The target is the transcription attenuation protein MtrB from Paenibacillus: MEPTNSDFIVIKAKDQGVQVIGLTRGQDTKFHHTEKLDRNEVLIVQFTDHTSAIKVRGKAVIMTKHGQIETDQ

The starting binder is a nanobody, numbered sequentially rather than by an antibody scheme: EVQLVESGGGLVQAGESLRLSCAASGSISSSLLMGWYRQPPGKQREGVAAIIILGYKFYAESVKGRFAISKANAKNTVYLQMNSLRPEDTAVYYCKVQIGEDRYWGQGTQVTVSS

In silico complex, binder last:
């Protein structure tokens, strides 16, 4: 079993009701779950084969090793 | 599977301090995130403080300078030190732990701050 990759992103919801949608990218994109966040809730996402991408809806800050992204722009 | 039990809530006067504890049934050293959330009466739950992997801490603006989150991995416990309490801090406080994609929540502890 290979160790988990240490890459991750941090998502902080600015408002109540921010949705983080887990996706499996491939020939067809598959939606497999949605997380609904409370205001100021912090969520860590580690990318895996199952969750290879995410979609964020609502006002949030996404923090990566390369910088921050605000989703309400 | 992790079970979380909060303690340390109670009734206090404005300006006083409380320390909340959240004891986990298993090791929290591998957790990605531990945090505290609160639900004031008649309002929606909101994040208060979080400590994540690599030790970074996040606080709601309304509690910065008054609250401090910490963890003791050897005790499988996360703490919230709440100083200079105000009536608007009145809420049920919940502990959350994230391990992998799973989020575990405690059942909450009541904090009531009277004028």
């Amino acid at each position: 079993m290979e160790p988990t990759n240490s890459d991750f992103i941090v998502i902080k919801a600015k408002d109540q009701g921010v949705q983080v949608i887990g996706l499996t990218r491939g020939q067809d994109t598959k939606f497999h779950h949605t997380e609904k966040l409370d205001r100021n809730e912090v969520l860590i996402v580690q990318f895996t084969d199952h969750t290879s991408a995410i979609k964020v809806r609502g006002k949030a800050v996404i923090m990566t090793k390369h910088g921050q992204i605000e989703t309400d722009q | 599977e992790v079970q979380l039990v909060e303690s340390g809530g109670g009734l206090v006067q404005a300006g006083e301090s409380l320390r909340l504890s959240c004891a986990a049934s298993g090791s929290i050293s591998s957790s990605l995130l531990m945090g505290w959330y609160r639900q004031p009466p008649g309002k929606q739950r909101e994040g208060v403080a979080a400590i994540i992997i690599l030790g970074y801490k996040f606080y709601a603006e309304s509690v910065k300078g008054r609250f401090a989150i910490s963890k003791a991995n050897a005790k499988n416990t996360v703490y919230l030190q709440m100083n200079s309490l105000r009536p608007e801090d009145t809420a049920v406080y919940y502990c959350k732990v994230q391990i992998g994609e799973d989020r575990y929540w405690g059942q909450g502890t009541q904090v009531t701050v009277s004028s």

All structures and binding outcomes here are computed, and none has been measured.

## Trial 1

In the starting design, the first template, binder Leu32 rests on target Ile44 and Gln46, and binder Leu33 on target Val42 and Ile44. Binder Lys96 forms a salt bridge with target Glu41 and a hydrogen bond to the target's Val42 backbone. Gain, loss or no change from Leu32His, Leu33Asp and Lys96Leu?

A large predicted loss. No reliable pose emerges. Placing a charged aspartate against hydrophobic side chains while removing a salt bridge is a plausible cause.

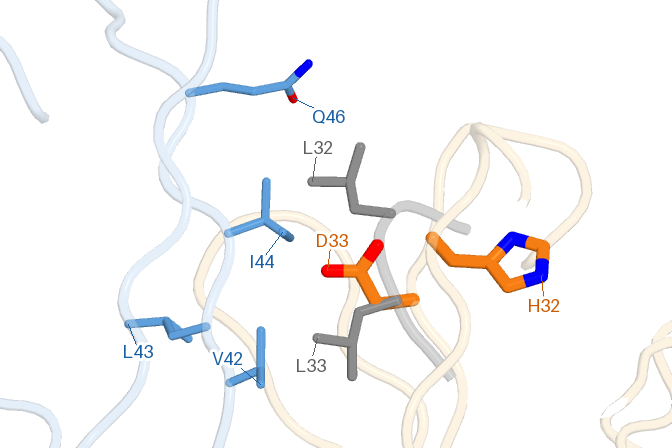
Leu33Asp and Leu32His are overlaid on the template's pose near target Val42, Ile44 and Gln46, with old side chains gray, new ones orange and target residues blue. These views use one predicted model apiece and draw its polar contacts as dashes; some don't hold up in repeat predictions, and the text doesn't count them.

## Trial 2

In CDR2, binder Ala50 touches target Val42 and binder Ile52 touches target Ile44. In CDR3, binder Lys96 pairs with target Glu41 and binder Glu101 hydrogen-bonds to target Thr51. Is binding diminished by Ala50Tyr, Ile52Val, Lys96Asp and Glu101Gln?

Yes, predicted binding is diminished, and the template stays. Binder Tyr50 meets target Glu41 and Val42, and binder Val52 still reaches target Ile44, but the new Asp96 and Gln101 find no lasting partners. Binder Arg103 also loses its salt bridge to target Glu35. Reversing a charge beside target Glu41 may outweigh the added packing.

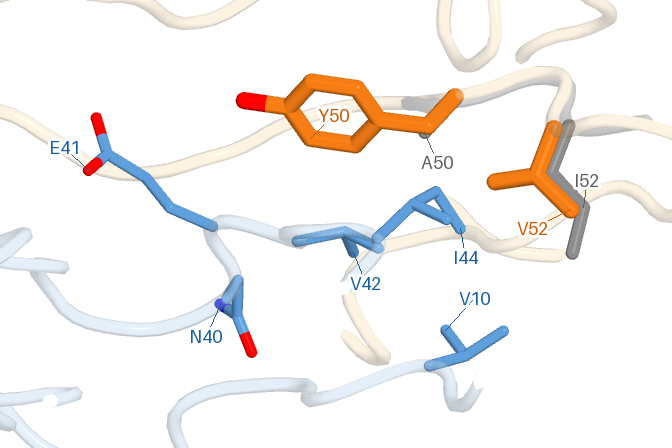
Ile52Val and Ala50Tyr appear with target Glu41, Val42 and Ile44.

## Trial 3

Binder Leu32, Ala50 and Leu54 lie against target Ile44, Val42 and Phe8, respectively, while binder Gln98 touches target Ile44 and hydrogen-bonds to its backbone. Is the variant with Leu32Ile, Ala50Met, Leu54Arg and Gln98Asp a stronger binder?

No, it is predicted to be much weaker. Its placement is uncertain, but two new charges near hydrophobic residues could be costly, and aspartate lacks glutamine's side-chain hydrogen-bond donor.

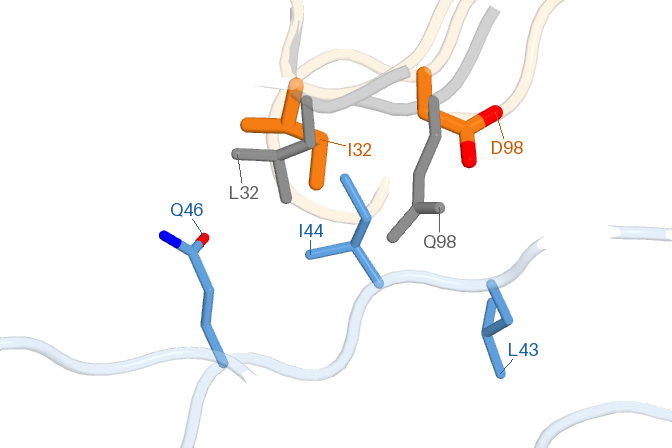
Leu32Ile and Gln98Asp appear with target Leu43, Ile44 and Gln46.

## Trial 4

Binder Leu33 covers target Val42 and Ile44, binder Leu54 meets target Phe8, and binder Phe58 spans target Val10, Val42 and Met63. Gain, loss or no change from Leu33Arg, Leu54Arg and Phe58Thr?

A large computed loss, with no dependable structure for the complex. These target partners are all hydrophobic, so two arginines and a small threonine probably cover them poorly.

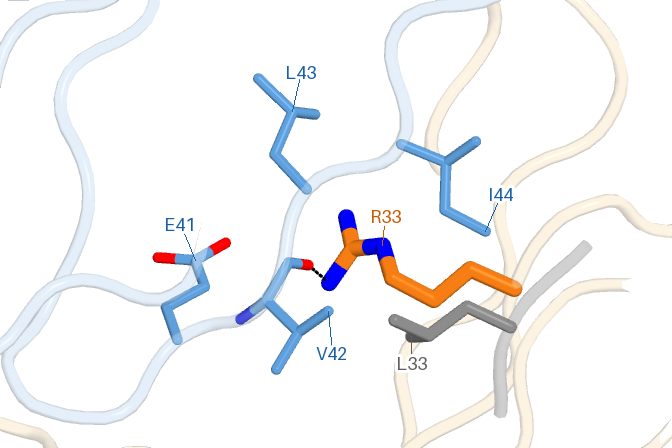
Leu33Arg is shown beside target Glu41, Val42, Leu43 and Ile44.

## Trial 5

Binder Leu32, Leu33 and Gln98 converge on target Ile44, while binder Phe58 sits against target Val10, Val42 and Met63. Is binding diminished in the variant with Leu32Ser, Leu33Gly, Phe58Arg and Gln98Tyr?

Yes, modelled binding is greatly diminished. The new contacts cannot be trusted, but serine and glycine offer little to pack with, and arginine seems a poor substitute for a ring on a nonpolar patch.

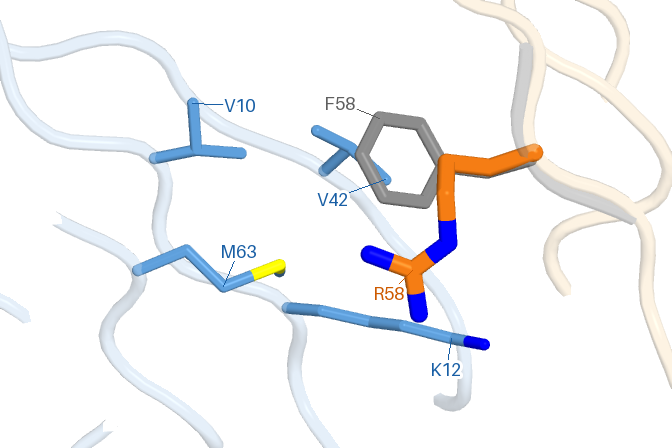
Phe58Arg is overlaid on the template's pose near target Val10, Val42 and Met63.

## Trial 6

Binder Ile52 touches target Ile44, binder Glu101 hydrogen-bonds to target Thr51, and binder Arg103 forms salt bridges with target Glu35 and Glu41. Do Ile52Met, Glu101Thr and Arg103His make a stronger binder?

No, the prediction is a far weaker one, without a settled pose. Histidine is shorter than arginine and mostly neutral, so lost salt bridges are a likely contributor.

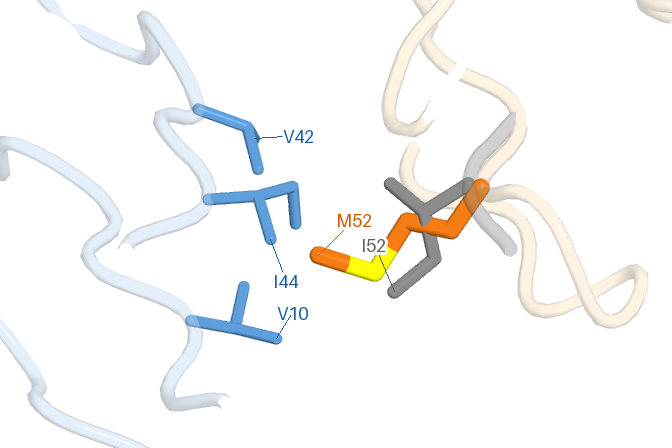
Ile52Met is overlaid on the template's pose near target Val10, Val42 and Ile44.

## Trial 7

Binder Leu32 and Leu33 share target Ile44, binder Ile53 only grazes target Phe8, and binder Phe58 covers target Val10, Val42 and Met63. Gain, loss or no change from Leu32Gly, Leu33Tyr, Ile53Pro and Phe58Tyr?

A large predicted loss. The variant cannot be placed reliably. Glycine and proline may disturb the shapes of CDR1 and CDR2, and tyrosine may be too bulky for binder position 33.

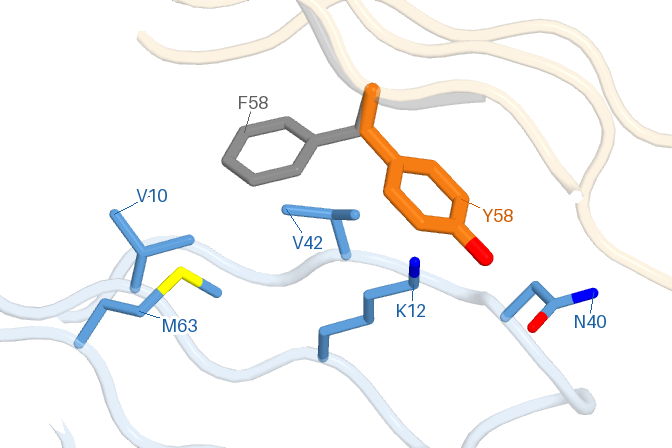
Phe58Tyr is overlaid on the template's pose near target Val10, Val42 and Met63.

## Trial 8

Binder Leu32 and Leu33 lean on target Ile44, and binder Lys96 and Arg103 both pair with target Glu41. Is binding diminished by Leu32Gly, Leu33Pro, Lys96Tyr and Arg103His?

Yes, it is predicted to fall sharply. No convincing complex emerges, perhaps because hydrophobic packing and charge pairing are weakened together.

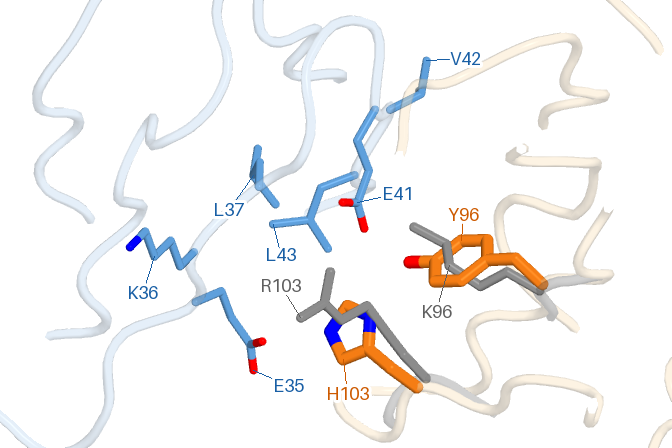
Arg103His and Lys96Tyr are overlaid on the template's pose near target Glu35, Glu41 and Val42.

## Trial 9

Binder Leu33 contacts target Val42 and Ile44, binder Ile53 brushes target Phe8, and binder Phe58 contacts target Val10, Val42 and Met63. Is the variant with Leu33Val, Ile53Phe and Phe58Trp a stronger binder?

Yes, it is predicted to be stronger, and it becomes the template. Binder Val33 touches target Val42, Leu43 and Ile44, binder Phe53 reaches target Pro3, Phe8 and Ile44, and binder Trp58 keeps only target Met63.

Elsewhere, binder Lys96 gains a salt bridge to target Asp38 and loses its hydrogen bond to the target backbone, while binder Glu46 loses a salt bridge to target Arg39. The broader hydrophobic coverage by Phe53 is an appealing explanation, although the three changes are not tested separately.

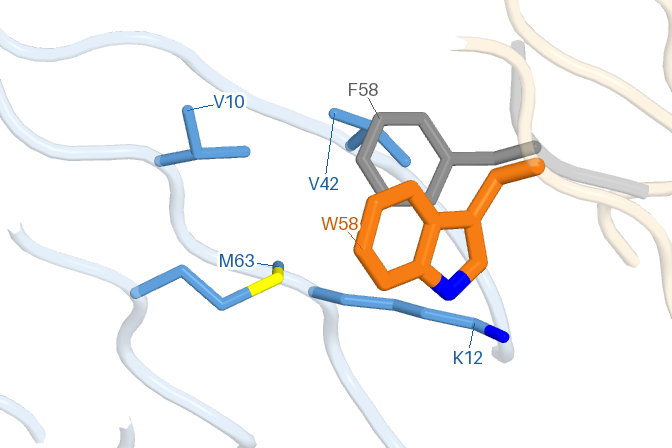
Phe58Trp appears with target Val10, Lys12, Val42 and Met63.

## Trial 10

In the new template, binder Leu54 touches target Phe8, binder Lys96 pairs with target Asp38 and Glu41, and binder Gln98 bonds to the target's Ile44 backbone. Binder Gly100 has no regular partner. Gain, loss or no change from Leu54Glu, Lys96Trp, Gln98Leu and Gly100Phe?

A large modelled loss, and the pose is unresolved. Tryptophan cannot make lysine's salt bridges, nor leucine glutamine's hydrogen bond, so CDR3 probably loses important polar links.

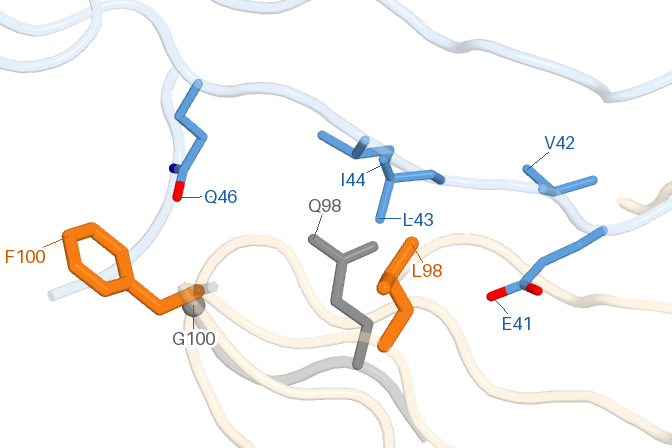
Gln98Leu and Gly100Phe are overlaid on the template's pose near target Leu43, Ile44 and Gln46.

## Trial 11

Binder Val33 and Ile52 both contact target Ile44. Binder Arg103 pairs with target Glu35 and Glu41 and hydrogen-bonds to the target's Lys36 backbone. Is binding diminished by Val33Tyr, Ile52Thr and Arg103Trp?

Yes, computed binding is much diminished, with no trustworthy contacts to inspect. Likely costs include the missing positive charge and a poorer fit around target Ile44, where one binder residue grows and another turns polar.

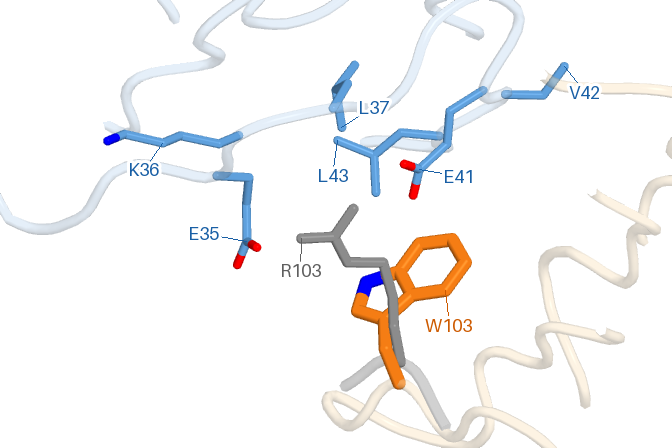
Arg103Trp is overlaid on the template's pose near target Glu35, Lys36 and Glu41.

## Trial 12

Binder Leu32 touches target Pro3, Ile44 and Gln46. Binder Ala50 and Leu54 meet target Val42 and Phe8, respectively, and binder Lys96 bridges target Asp38 and Glu41. Do Leu32Val, Ala50Ile, Leu54Met and Lys96Gly give a stronger binder?

No, it is expected to be far weaker, and its position is unclear. Three changes preserve nonpolar character, which casts suspicion on Lys96Gly. Yet Trial 2 keeps a pose without that lysine, so altered packing may contribute too.

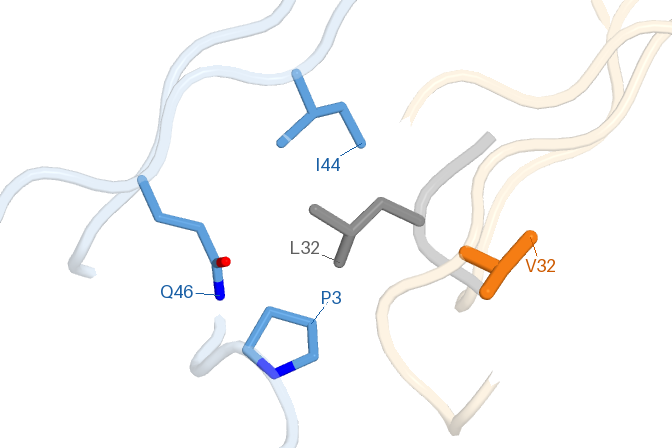
Leu32Val is overlaid on the template's pose near target Pro3, Ile44 and Gln46.

## Trial 13

Binder Leu54 rests on target Phe8, binder Glu101 now only skims target His33, Glu35 and Thr51, and binder Arg103 pairs with target Glu35 and Glu41. Gain, loss or no change from Leu54Phe, Glu101Tyr and Arg103Tyr?

A large predicted loss, without a credible pose. Aromatic rings offer more surface for packing, but that presumably cannot replace a positive charge facing two glutamates.

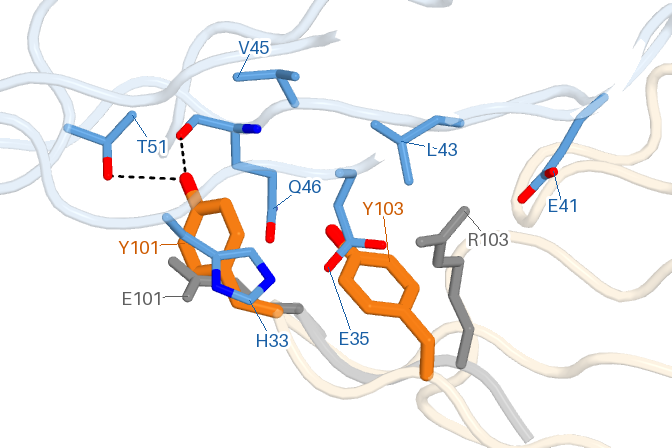
Arg103Tyr and Glu101Tyr appear with target His33, Glu35, Glu41 and Thr51.

## Trial 14

Binder Ala50 touches target Val42, binder Glu101 lies loosely by target Thr51, and binder Arg103 bridges target Glu35 and Glu41. Is binding diminished in the variant with Ala50Tyr, Glu101Thr and Arg103Ser?

Yes, the prediction is a steep drop, leaving the binding geometry undetermined. Trial 2 retains a pose with Ala50Tyr and without binder Glu101, so removal of the arginine is the leading suspect, though unproven.

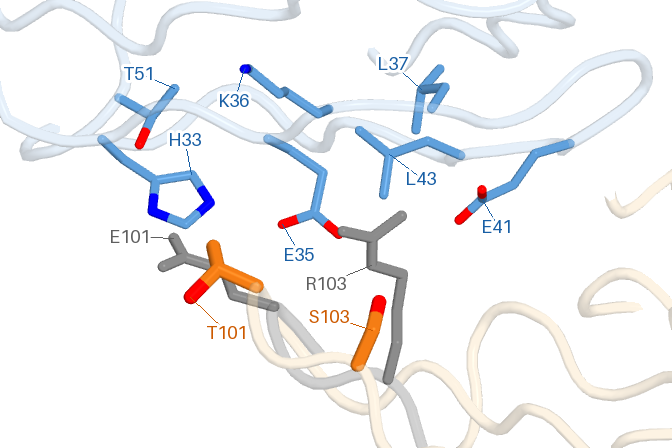
Arg103Ser and Glu101Thr appear with target His33, Glu35, Glu41 and Thr51.

## Trial 15

Binder Ile52 and Leu54 contact target Ile44 and Phe8, respectively. Binder Tyr59 just reaches target Lys12, and binder Lys96 pairs with target Asp38 and Glu41. Is the variant with Ile52Val, Leu54Val, Tyr59Ile and Lys96Arg a stronger binder?

No, it is modelled as much weaker. With no reliable pose, contacts cannot explain why fairly conservative changes cost so much. Keeping a positive charge at binder position 96 is not enough here.

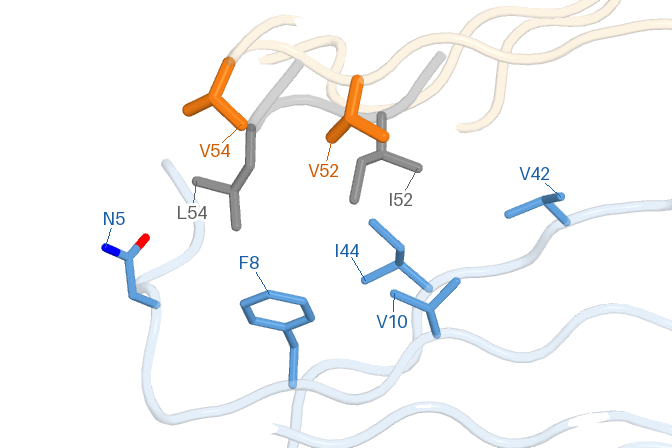
Ile52Val and Leu54Val are overlaid on the template's pose near target Phe8, Val10 and Ile44.

## Trial 16

Binder Ala50 meets target Val42, binder Phe53 covers target Pro3, Phe8 and Ile44, and binder Leu54 shares target Phe8. Binder Lys96 bridges target Asp38 and Glu41. Gain, loss or no change from Ala50Gly, Phe53Leu, Leu54Ile and Lys96Tyr?

A large computed loss. The complex is too uncertain to read, but thinner CDR2 packing together with lost salt bridges would account for it.

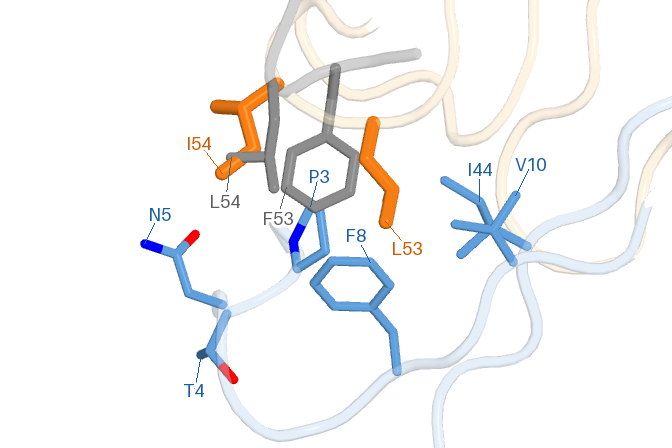
Phe53Leu and Leu54Ile are overlaid on the template's pose near target Pro3, Phe8 and Ile44.

## Trial 17

Binder Ser31 and Asp102 make no persistent contact. Binder Tyr59 grazes target Lys12, and binder Glu101 brushes target His33, Glu35 and Thr51. Is binding diminished by Ser31Leu, Tyr59Leu, Glu101Val and Asp102His?

No, predicted binding is enhanced, and all four changes enter the template. Binder Val101 lightly touches target Glu35, while the other new residues have no steady partners. Binder Gln98 gains packing against target Ile44, and target Leu43 now meets binder Arg103 instead of binder Val33.

These contacts do not clearly explain the gain. Removing two negative charges from CDR3 may ease repulsion from the target's acidic residues.

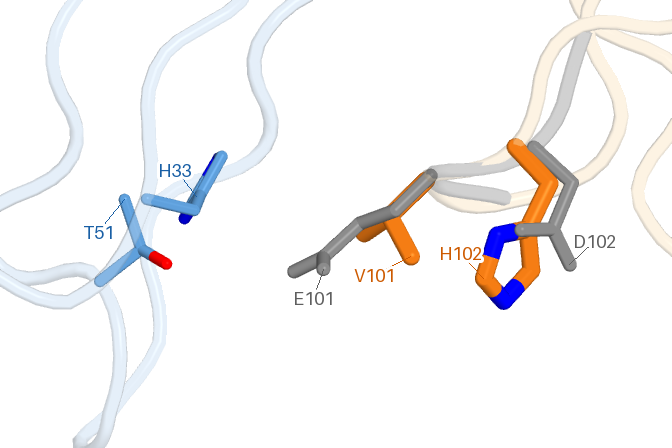
Glu101Val and Asp102His appear with target His33 and Thr51.

## Trial 18

Binder Ser30 and Tyr56 lack stable contacts, binder Leu54 rests on target Phe8, and binder Trp58 in this template spans target Val10, Val42 and Met63. Do Ser30Gly, Leu54Thr, Tyr56Thr and Trp58Phe make a stronger binder?

Yes, a stronger one is predicted, and these changes are kept. Binder Phe58 covers the same residues as the tryptophan, binder Gly30 and Thr54 only brush target Met1 and Phe8, respectively, and binder Thr56 has no regular partner.

Binder Val33 loses contact with target Val42, and binder Lys96 loses its salt bridge to target Asp38. The contacts leave the improvement unexplained, but suggest that close packing by binder position 54 is dispensable.

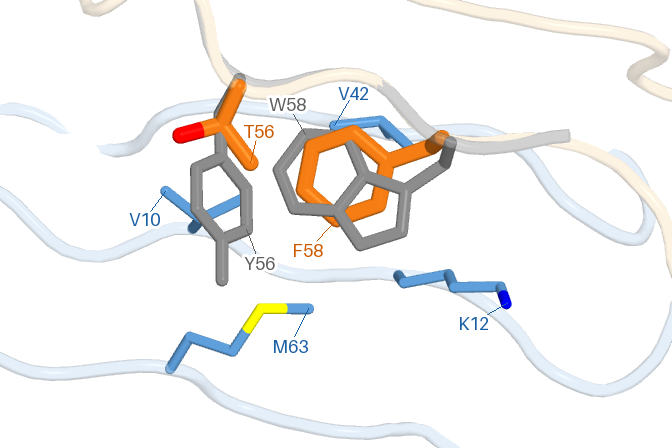
Trp58Phe and Tyr56Thr appear with target Val10, Lys12, Val42 and Met63.

## What the predictions favor

The best design is the Trial 18 variant: EVQLVESGGGLVQAGESLRLSCAASGSISGLLVMGWYRQPPGKQREGVAAIIFTGTKFLAESVKGRFAISKANAKNTVYLQMNSLRPEDTAVYYCKVQIGVHRYWGQGTQVTVSS

It carries Ser30Gly, Ser31Leu, Leu33Val, Ile53Phe, Leu54Thr, Tyr56Thr, Tyr59Leu, Glu101Val and Asp102His, with position 58 back to phenylalanine. Its predicted binding is far better than that of the start, though confidence in the modelled interface is moderate.

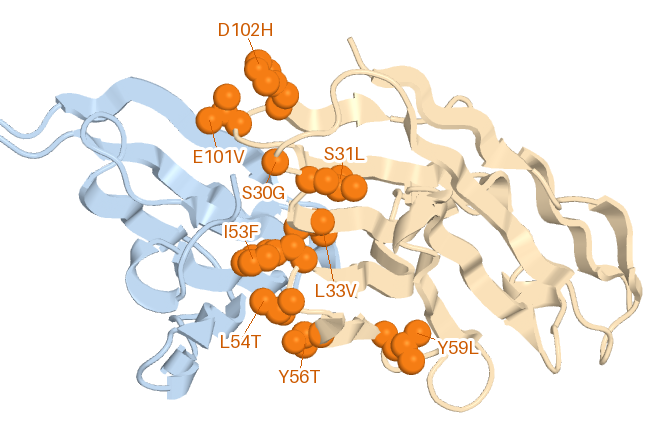
The whole final complex shows the target in pale blue, the binder in pale orange and side chains that differ from the start as orange spheres.

The predictions favor hydrophobic cover for the target's strand residues Phe8, Val10, Val42, Ile44 and Met63. Binder Leu32, Val33 and Ile52 surround target Ile44 with aliphatic side chains, and binder Ala50 meets target Val42. Aromatic rings suit binder position 53, toward target Pro3 and Phe8, and binder position 58, toward target Val10 and Met63.

They also favor positive charge opposite the target's acids, with binder Lys96 facing target Glu41 and binder Arg103 facing target Glu35. Binder Gln98 adds a hydrogen bond to the target's Ile44 backbone. In the binder's unaltered framework, Arg45 pairs with target Asp38 and the Gly47 backbone bonds to target Arg39 and Asn40.

Every variant replacing binder Leu32, Ala50, Ile52, Lys96, Gln98 or Arg103 fares worse, although changes always come in groups and individual blame remains an inference. The predictions also discourage charged residues, glycine, proline or tyrosine at binder position 33, and loss of the ring at 58. There is more room to explore at binder positions 30, 31, 54, 56, 59, 101 and 102, where uncharged replacements accompany predicted gains.